# An antibody against a helical face of a 14-3-3 protein

An arginine sits among the hydrophobic side chains on one helical face of our target, a 14-3-3 domain-containing protein. We followed an antibody Fv modelled against that face. All structures and binding effects here were computed, not measured.

The target: MKGDYHRYLAEFQHTDDRKKSSNDALEAYKSAQTIASQELPPTHPIRLGLALNFSVFYYEIMSSPDRACHLAKQAFDDAIAELDTLSEESYKDSTLIMQLLRDNLTLWTSDQDENPSGTGEDPQVEDL

The starting Fv: VH: QVQLQQPGTDLVKPGASVKLSCKASGYTFLIDDIHWVKQRPGQGLEWIGNIDYEDGDINQNEKFKNKATLTVDKSSSTAYMHLSSLTSEDSAVYYCAISWLKAMYWGQGTTLTVSS VL: DIVMTQSQKFMSTSVGDRVSVTCKASQNVGFKLAWYQQKPGQSPKALIYSAFFRDSGVPDRFTGSGSGTDFTLTISDVQSEDLTEYFCEQHRSTPLTFGGGTKLEIK

Here is the predicted structure of the unmutated complex.
Amino acid sequence: MKGDYHRYLAEFQHTDDRKKSSNDALEAYKSAQTIASQELPPTHPIRLGLALNFSVFYYEIMSSPDRACHLAKQAFDDAIAELDTLSEESYKDSTLIMQLLRDNLTLWTSDQDENPSGTGEDPQVEDL
Amino acid sequence: QVQLQQPGTDLVKPGASVKLSCKASGYTFLIDDIHWVKQRPGQGLEWIGNIDYEDGDINQNEKFKNKATLTVDKSSSTAYMHLSSLTSEDSAVYYCAISWLKAMYWGQGTTLTVSS
Amino acid sequence: DIVMTQSQKFMSTSVGDRVSVTCKASQNVGFKLAWYQQKPGQSPKALIYSAFFRDSGVPDRFTGSGSGTDFTLTISDVQSEDLTEYFCEQHRSTPLTFGGGTKLEIK
């Protein structure tokens, strides 16, 4: 189970790296999100990492800060609600990614109306 | 980041009512709850209640159910707490705070003085 | 109501020391605990959320630990600006409740 699972997600990560257009990348992210939500608890570092990268994709590539914030907040809130599912094997990775989600949300919402174009030089947006 | 603006002071007479305000600025669609907290000198922090910013749902400390009424005006991004039948026991600093990503972020507080 | 107890009201320490502030809940609150710092004349400032996550911009010398009923805020390499008051807060159930506070003082 766990070994098959890691191989499966690695194939999705490889597909994401190969996408050349924003539409192809969006379709790949949506497919990976559906599978991660079905197979992984919300505290799993692979599910959290996917949510982080997908939210950054919305923010930076799709210029959709509202979707980026909703996705990141949903992933963060879902993980917080199930903190008892953190494993000793992965808790460091999971907690780091949760903090990265929170950092991005804080950055993206601190003066969201003051940065509507997406052409401003934001402080560092975090991904994996 | 959300900023919360509260008036610095208010002076009222015993038996009167007061409406304390808390104006939110920054982001709006990610605010979960707006909380009100009382702090008297030499005493700890007391949670009065919260109000859901979007739908107006209220959770309130039973201790304050006949003292405080919480409302939100979304058009002005302002939360209000109405305190009634004021006594000297109501003299305190009153903070508003927002729930944001599982922490509370606090306004500067309003110092309420109830004095004859 | 869940009672939050900070058994030491005052703690003496020196700059550079390591100090631990404790907080006990009367009932299991899981990870639904936060730590706040309050300087004189100022509103509380968030330090730790969900028992062990540092809020943004909080120095890494602040660490939270514990779950359930026993919680600790540890400050390593204490700085002069850290010599102030700390509160725990639970949000497992309403009413939300706060510890009585622990004031760090210079030795």
């Amino acid at each position: 189970m766990k070994g098959d699972y890691h191989r499966y997600l690695a194939e999705f990560q490889h597909t994401d790296d190969r996408k050349k257009s924003s539409n192809d990348a969006l379709e790949a992210y949506k497919s990976a999100q559906t599978i991660a939500s079905q197979e992984l608890p919300p505290t799993h570092p692979i599910r959290l990492g996917l949510a982080l990268n997908f939210s950054v994709f919305y923010y930076e590539i799709m210029s959709s800060p509202d979707r980026a914030c909703h996705l990141a907040k949903q992933a963060f809130d879902d993980a917080i609600a199930e903190l008892d599912t953190l494993s000793e094997e992965s808790y460091k990775d999971s907690t780091l990614i949760m903090q990265l989600l929170r950092d991005n949300l804080t950055l993206w919402t601190s003066d969201q109306d003051e940065n509507p174009s997406g052409t401003g030089e934001d402080p560092q947006v975090e991904d994996l | 980041q959300v900023q919360l603006q509260q008036p610095g002071t208010d002076l009222v007479k015993p038996g009167a009512s007061v409406k304390l305000s808390c104006k939110a600025s920054g982001y709006t669609f990610l605010i979960d709850d707006i909380h009100w907290v009382k702090q008297r000198p030499g005493q700890g922090l007391e949670w009065i209640g919260n109000i859901d910013y979007e739908d107006g749902d209220i959770n309130q400390n039973e201790k304050f159910k006949n003292k405080a009424t919480l409302t939100v005006d979304k058009s002005s991004s302002t939360a209000y707490m109405h305190l009634s039948s004021l006594t000297s026991e109501d003299s305190a600093v009153y903070y508003c705070a927002i729930s944001w990503l599982k922490a509370m972020y606090w306004g500067q507080g309003t110092t309420l003085t109830v004095s004859s | 109501d869940i009672v939050m107890t900070q058994s030491q009201k005052f703690m003496s320490t020196s700059v550079g020391d390591r100090v631990s502030v404790t907080c006990k809940a009367s009932q299991n609150v899981g990870f639904k605990l936060a730590w706040y710092q309050q300087k004189p004349g100022q509103s509380p400032k968030a330090l730790i959320y969900s028992a062990f996550f540092r809020d943004s911009g909080v120095p890494d010398r602040f660490t939270g630990s514990g779950s359930g009923t026993d919680f600790t805020l540890t400050i390593s390499d204490v700085q002069s600006e850290d010599l102030t008051e700390y509160f725990c807060e639970q949000h497992r159930s309403t009413p939300l409740t706060f510890g009585g506070g622990t004031k760090l003082e210079i030795k």

H: and L: mark heavy- and light-chain residues, numbered sequentially along each chain; unprefixed residues are the target's, including that arginine, R102. Each candidate was built on, and compared with, the best so far: the working design.

## The arginine and the loops around it

We began with H:Y27E/L:D55S. The CDR-H1 tyrosine had rested on T109, and the CDR-L2 aspartate had formed a salt bridge with R102. Predicted binding went down sharply, and no reliable pose emerged. Serine cannot balance arginine's charge, which may have contributed.

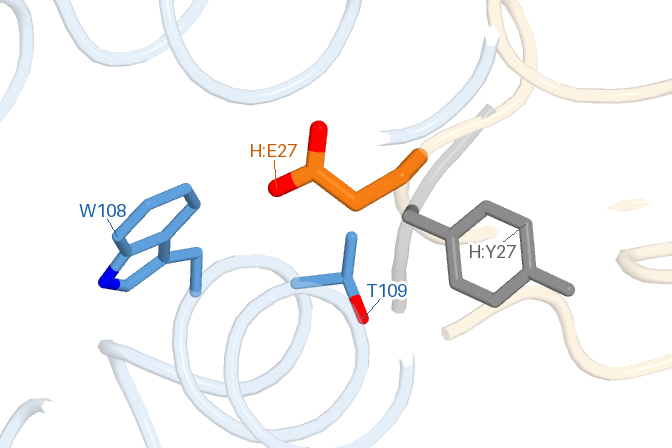
H:Y27E near W108 and T109, with the old side chain gray, the new one orange and target residues blue. These views use one predicted model apiece and draw its polar contacts as dashes; some don't hold up in repeat predictions, and the text doesn't count them.

Next came H:G26S/H:L101Q/L:F31I. The glycine had no steady contact, and L:F31 lay against L83. H:L101, in CDR-H3, packed against F76, R102 and L105, its backbone hydrogen-bonding to R102. The modelled interaction weakened greatly, leaving the pose uncertain. Polar glutamine probably suited that greasy spot poorly.

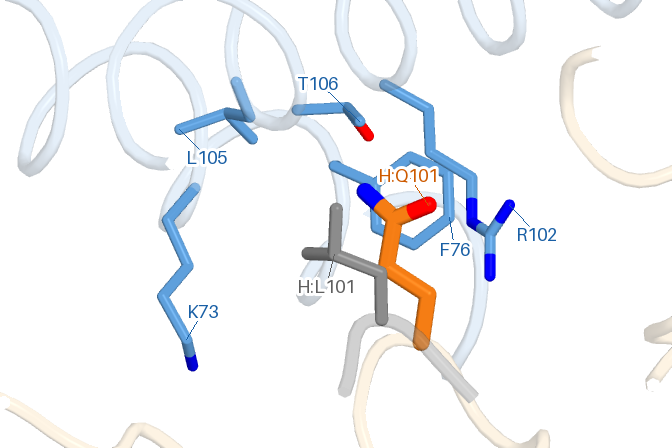
H:L101Q laid onto the earlier pose, near F76, R102 and L105.

H:L30F/L:F52I changed residues touching K73 and T95, respectively. The computed verdict was favorable, and this became the working design. H:F30 held no steady contact and H:Y27 left T109, but L:I52 reached Y91. A branched side chain may have fitted there better, though neither edit was tested alone.

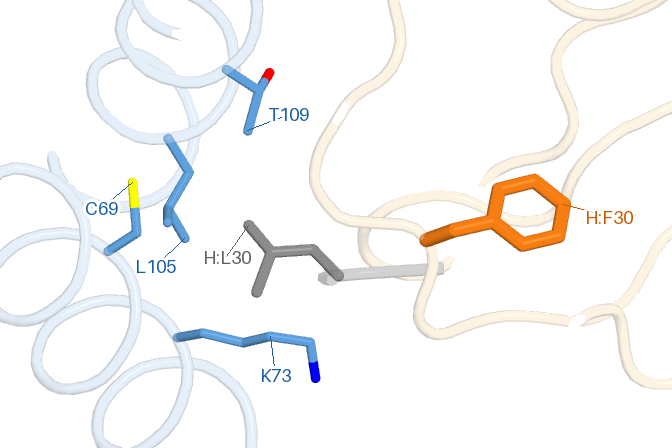
H:L30F near C69, K73, L105 and T109.

H:L101P/H:Y105N/L:S50R replaced the packed leucine, a tyrosine hydrogen-bonded to R102, and a serine grazing I80 and L83. This candidate was predicted to underperform the working design badly, with no dependable pose. Proline may have distorted CDR-H3, and asparagine has less reach than tyrosine.

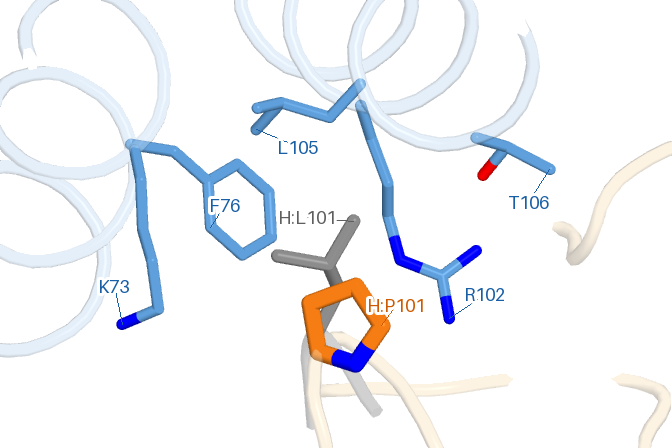
H:L101P laid onto the earlier pose, near F76, R102 and L105.

## The hydrophobic stretch from F76 to M98

Consider L:Y49R/L:I52L/L:F53Y. The framework tyrosine lay against F76 and R102, the isoleucine against Y91, and the phenylalanine across I80, L83, T95, M98 and Q99. The prediction was a major setback, without a trustworthy pose. Placing arginine beside R102 plausibly caused repulsion.

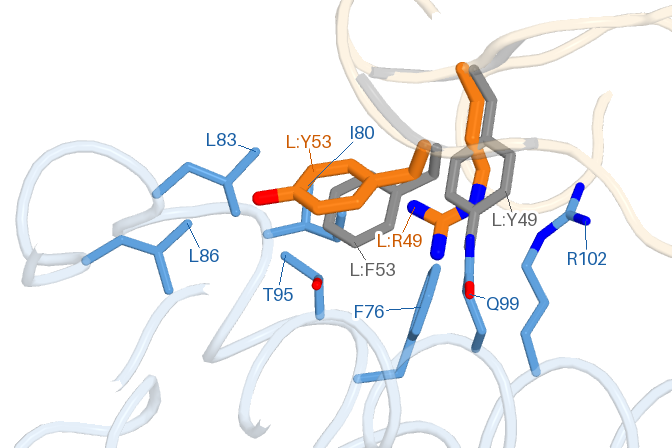
L:F53Y and L:Y49R laid onto the earlier pose, near F76, L83, T95 and R102.

In H:I34L/H:K102G/L:F31R, the isoleucine had no steady contact, the lysine packed on F76 and I80, and the phenylalanine on L83. Computed binding fell steeply. L:R31 still touched L83 and H:Y27 regained T109, but H:L34 and H:G102 engaged nothing. Uncovering F76 and I80 was probably part of the cost.

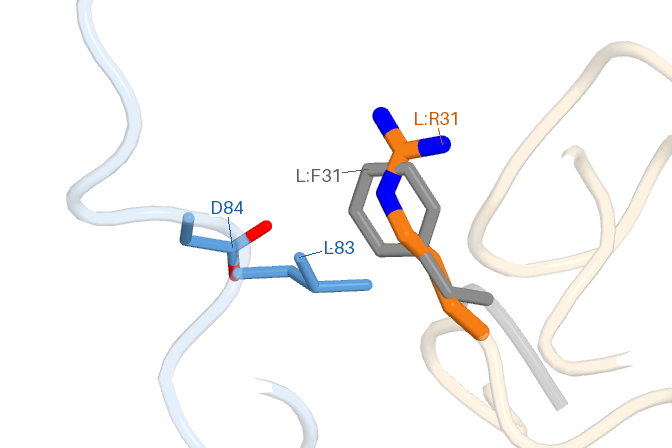
L:F31R beside L83 and D84.

H:K102G/L:I52F removed the same lysine and replaced the isoleucine on Y91. The predicted interaction weakened. L:F52 touched Y91 and T95, and the heavy chain gained contacts with K73 and T109. But glycine again abandoned F76 and I80, and L:F53 lost I80, which may have outweighed those gains.

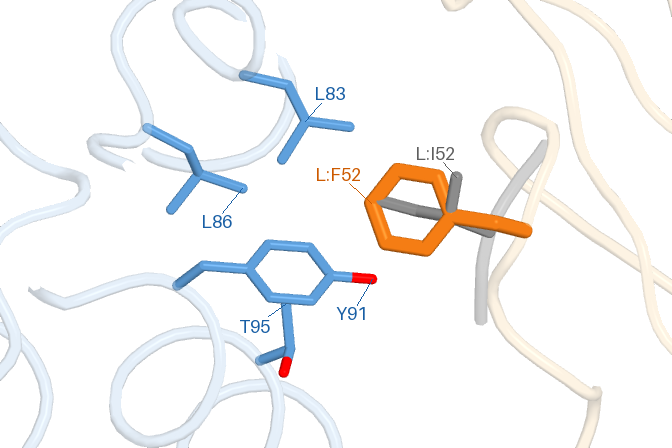
L:I52F near L83, Y91 and T95.

H:Y27T/H:A103R/L:F53I changed a tyrosine now without steady contact, an alanine brushing R102, and the broadly packed phenylalanine. The modelled verdict was strongly unfavorable. H:T27 grazed S110, while L:I53 missed I80 and Q99. H:R103 put positive charge against R102, and H:Y105 lost its hydrogen bond there, suggesting both repulsion and thinner packing.

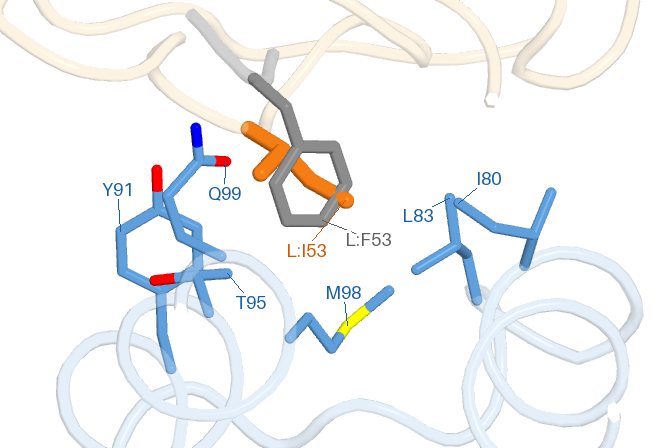
L:F53I among I80, L83, T95, M98 and Q99.

H:T28N/H:K102F/L:I52W altered a threonine skimming T109 and Q112, the lysine on F76 and I80, and the isoleucine on Y91. In the model it fell far behind the working design and found no convincing pose. The large rings may have crowded the interface.

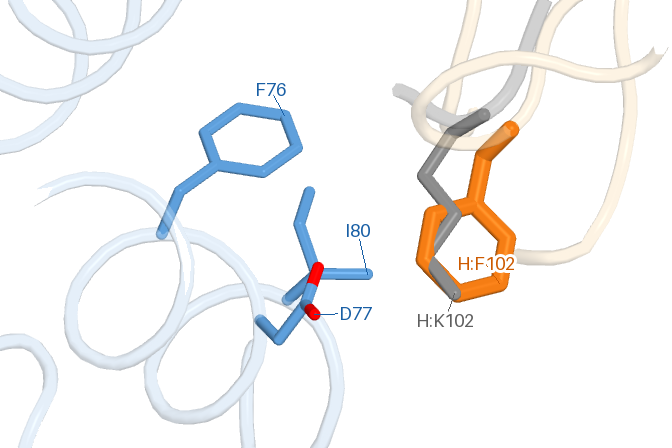
H:K102F laid onto the earlier pose, near F76, D77 and I80.

H:G26S/H:K102A/L:S93V changed a glycine grazing T109, that same lysine, and a CDR-L3 serine without steady contact. It was a predicted improvement and became the working design. H:S26 brushed D113, L:V93 stayed uninvolved, and L:F53 lost I80. Alanine kept both F76 and I80, so a methyl group seemed sufficient there, although no edit could claim the credit alone.

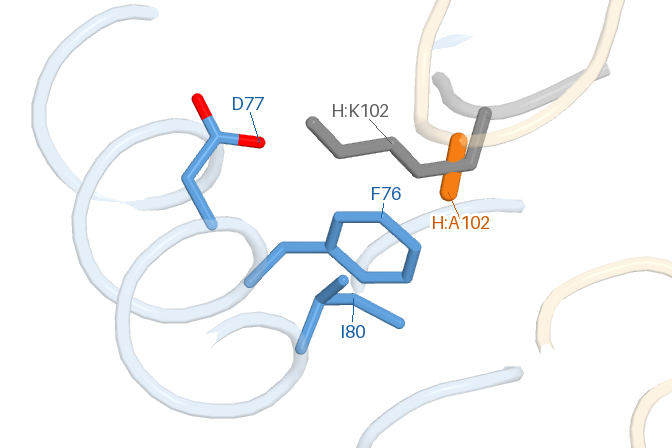
H:K102A near F76, D77 and I80.

## The heavy-chain contacts and the CDR-L2 patch

H:S26G/H:D32A/H:A102P replaced that alanine, along with residues now only skimming D113 and K73. Expected binding dropped heavily. None of the new residues held a steady contact, and CDR-H1 lost touches on C69 and H70. Proline may have bent CDR-H3 away from F76 and I80.

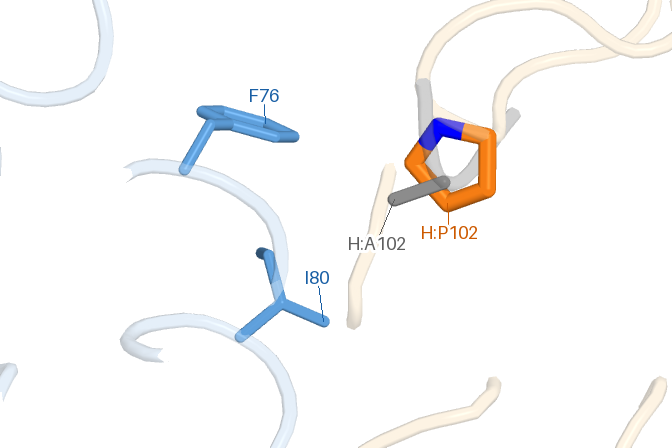
H:A102P near F76 and I80.

Then came H:F30L/H:L101G/L:S50R. H:F30 by now lay against C69, H70 and K73, the leucine against F76, R102 and L105, and the serine lightly on I80 and L83. The computed interaction weakened severely. H:L30 touched K73 and T109, and L:R50 packed on I80 and L83, hydrogen-bonding to the I80 backbone. H:G101 kept only its backbone bond to R102, and H:D32 approached like-charged D77. The lost leucine packing likely mattered.

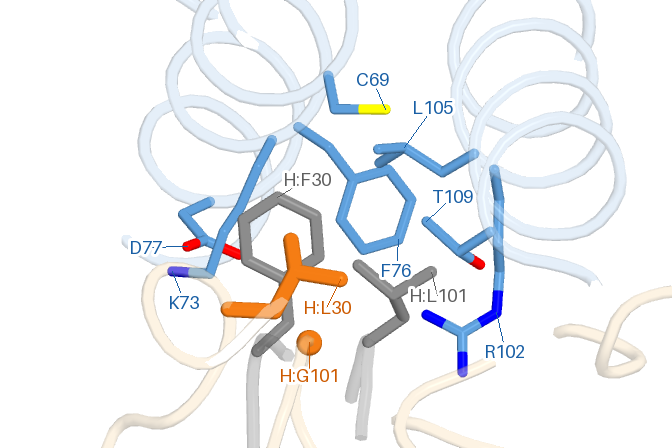
H:F30L and H:L101G near K73, F76, R102 and L105.

L:I52H/L:F53Y changed the isoleucine on Y91 and the phenylalanine on L83, T95 and M98. The predicted verdict was decidedly unfavorable. The pose shifted: histidine hydrogen-bonded to Y91, while tyrosine touched T95 and Q99 but left L83 and M98. Polar groups apparently made a poor trade for hydrophobic packing.

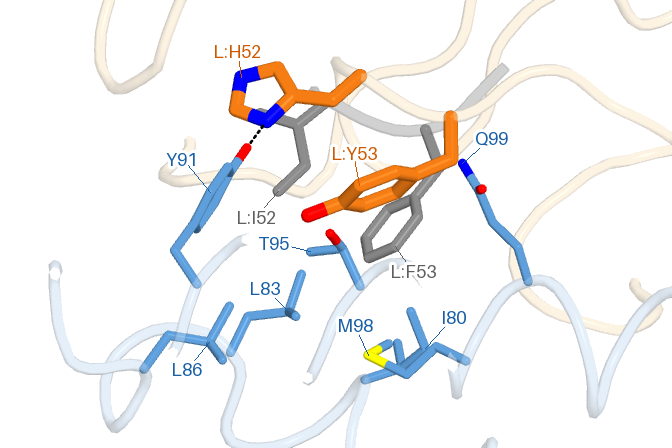
L:F53Y and L:I52H near L83, Y91, T95 and M98.

H:F29I/L:I52M/L:D55Y replaced a ring on C69, H70 and T109, the isoleucine on Y91, and the aspartate paired with R102. It was computed to underperform the working design. Methionine spread across L83, L86 and Y91, but H:I29 kept only T109 and L:Y55 held no steady contact. The extra packing perhaps could not repay the salt bridge and CDR-H1 contacts.

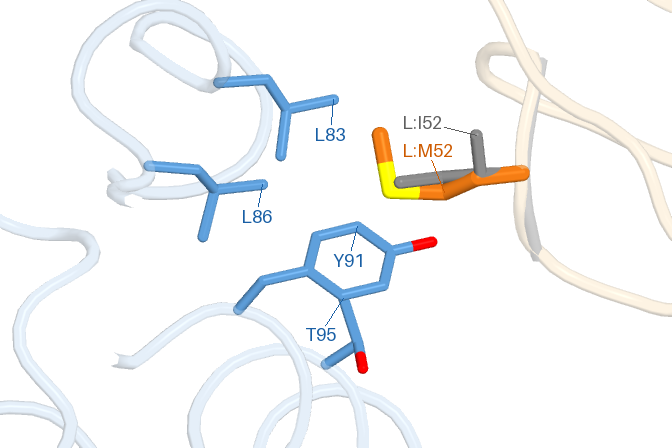
L:I52M near L83, L86 and Y91.

H:S26Y/H:L101H changed the serine brushing D113 and the leucine on F76, R102 and L105. The model indicated a large setback. Tyrosine packed on D113; histidine kept the leucine's neighbors and added K73, but lost the backbone bond to R102. H:F29 and H:W100 also left T109. A polar ring seemed a poor substitute for leucine.

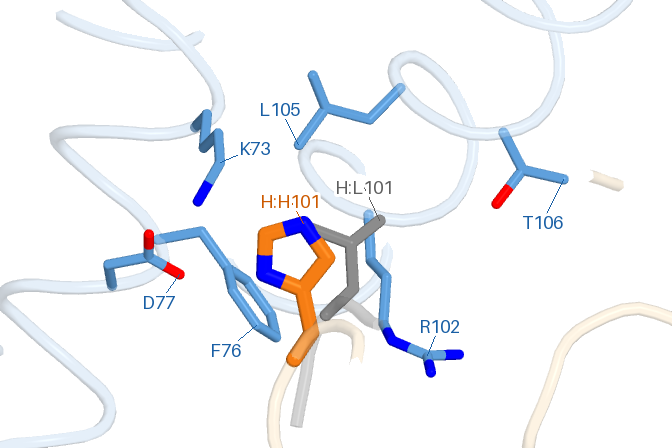
H:L101H among K73, F76, R102 and L105.

L:I52L/L:F53M revisited the residues on Y91 and on L83, T95 and M98. Predicted binding went far down. Both replacements kept those partners, though H:F29 lost T109 and H:F30 lost H70. The contacts hardly explained so large a drop; side-chain shape may have mattered.

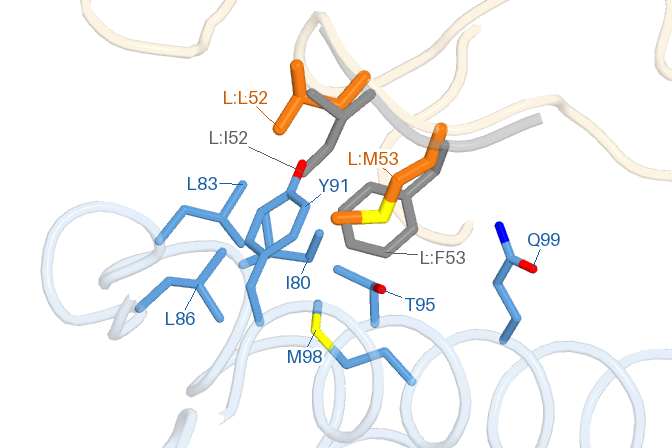
L:F53M and L:I52L near L83, Y91, T95 and M98.

H:M104K/L:H91D changed residues in CDR-H3 and CDR-L3 that had no steady target contact. The modelled interaction strengthened, and we carried both edits forward. Neither new residue engaged the target. H:W100 traded T109 for L105, and H:F29 left C69 and T109. These contacts did not explain the gain, which may have come indirectly through loop positioning.

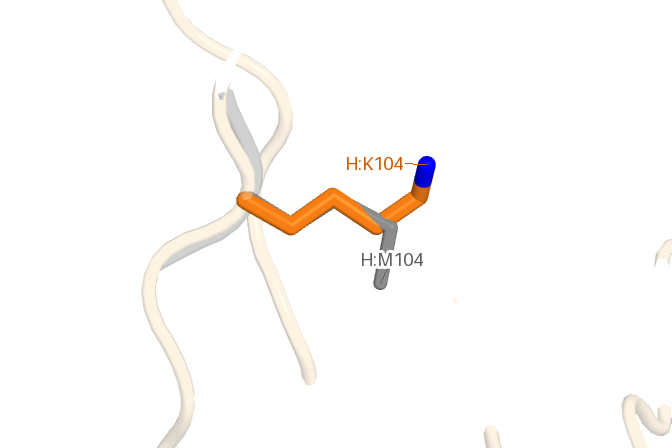
H:M104K, with no target residue close enough to be drawn.

## What this target wants

That candidate was the best overall, with a confidently modelled interface and far better predicted binding than the start. It carried H:G26S/H:L30F/H:K102A/H:M104K/L:F52I/L:H91D/L:S93V.

The final Fv: VH: QVQLQQPGTDLVKPGASVKLSCKASSYTFFIDDIHWVKQRPGQGLEWIGNIDYEDGDINQNEKFKNKATLTVDKSSSTAYMHLSSLTSEDSAVYYCAISWLAAKYWGQGTTLTVSS VL: DIVMTQSQKFMSTSVGDRVSVTCKASQNVGFKLAWYQQKPGQSPKALIYSAIFRDSGVPDRFTGSGSGTDFTLTISDVQSEDLTEYFCEQDRVTPLTFGGGTKLEIK

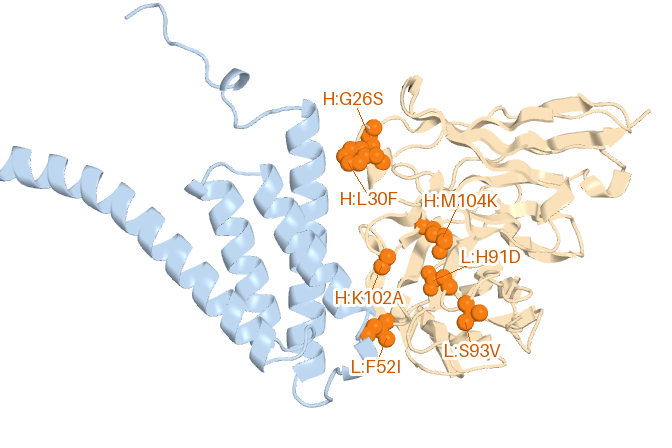
The final complex, with target pale blue, binder pale orange and side chains changed from the start as orange spheres.

Since edits always came in groups, preferences at single positions remain inferences. Around R102, the predictions favored an acid at L:55 for the salt bridge, tyrosine at H:105 for a hydrogen bond, and tyrosine at L:49 for packing. They favored leucine at H:101, covering F76 and L105 while its backbone bonded to R102, and a small alanine at H:102 against F76 and I80.

Along the hydrophobic stretch, they favored phenylalanine at L:53 over L83, T95, M98 and Q99, phenylalanine at L:31 on L83 and D84, and isoleucine at L:52 on Y91. H:W100 on L105 and T106, and H:I31 on K73, completed the interface, though neither was varied.

The predictions argued against positive charge beside R102, polar replacements at H:101 or L:53, and glycine, proline or a bulky ring at H:102.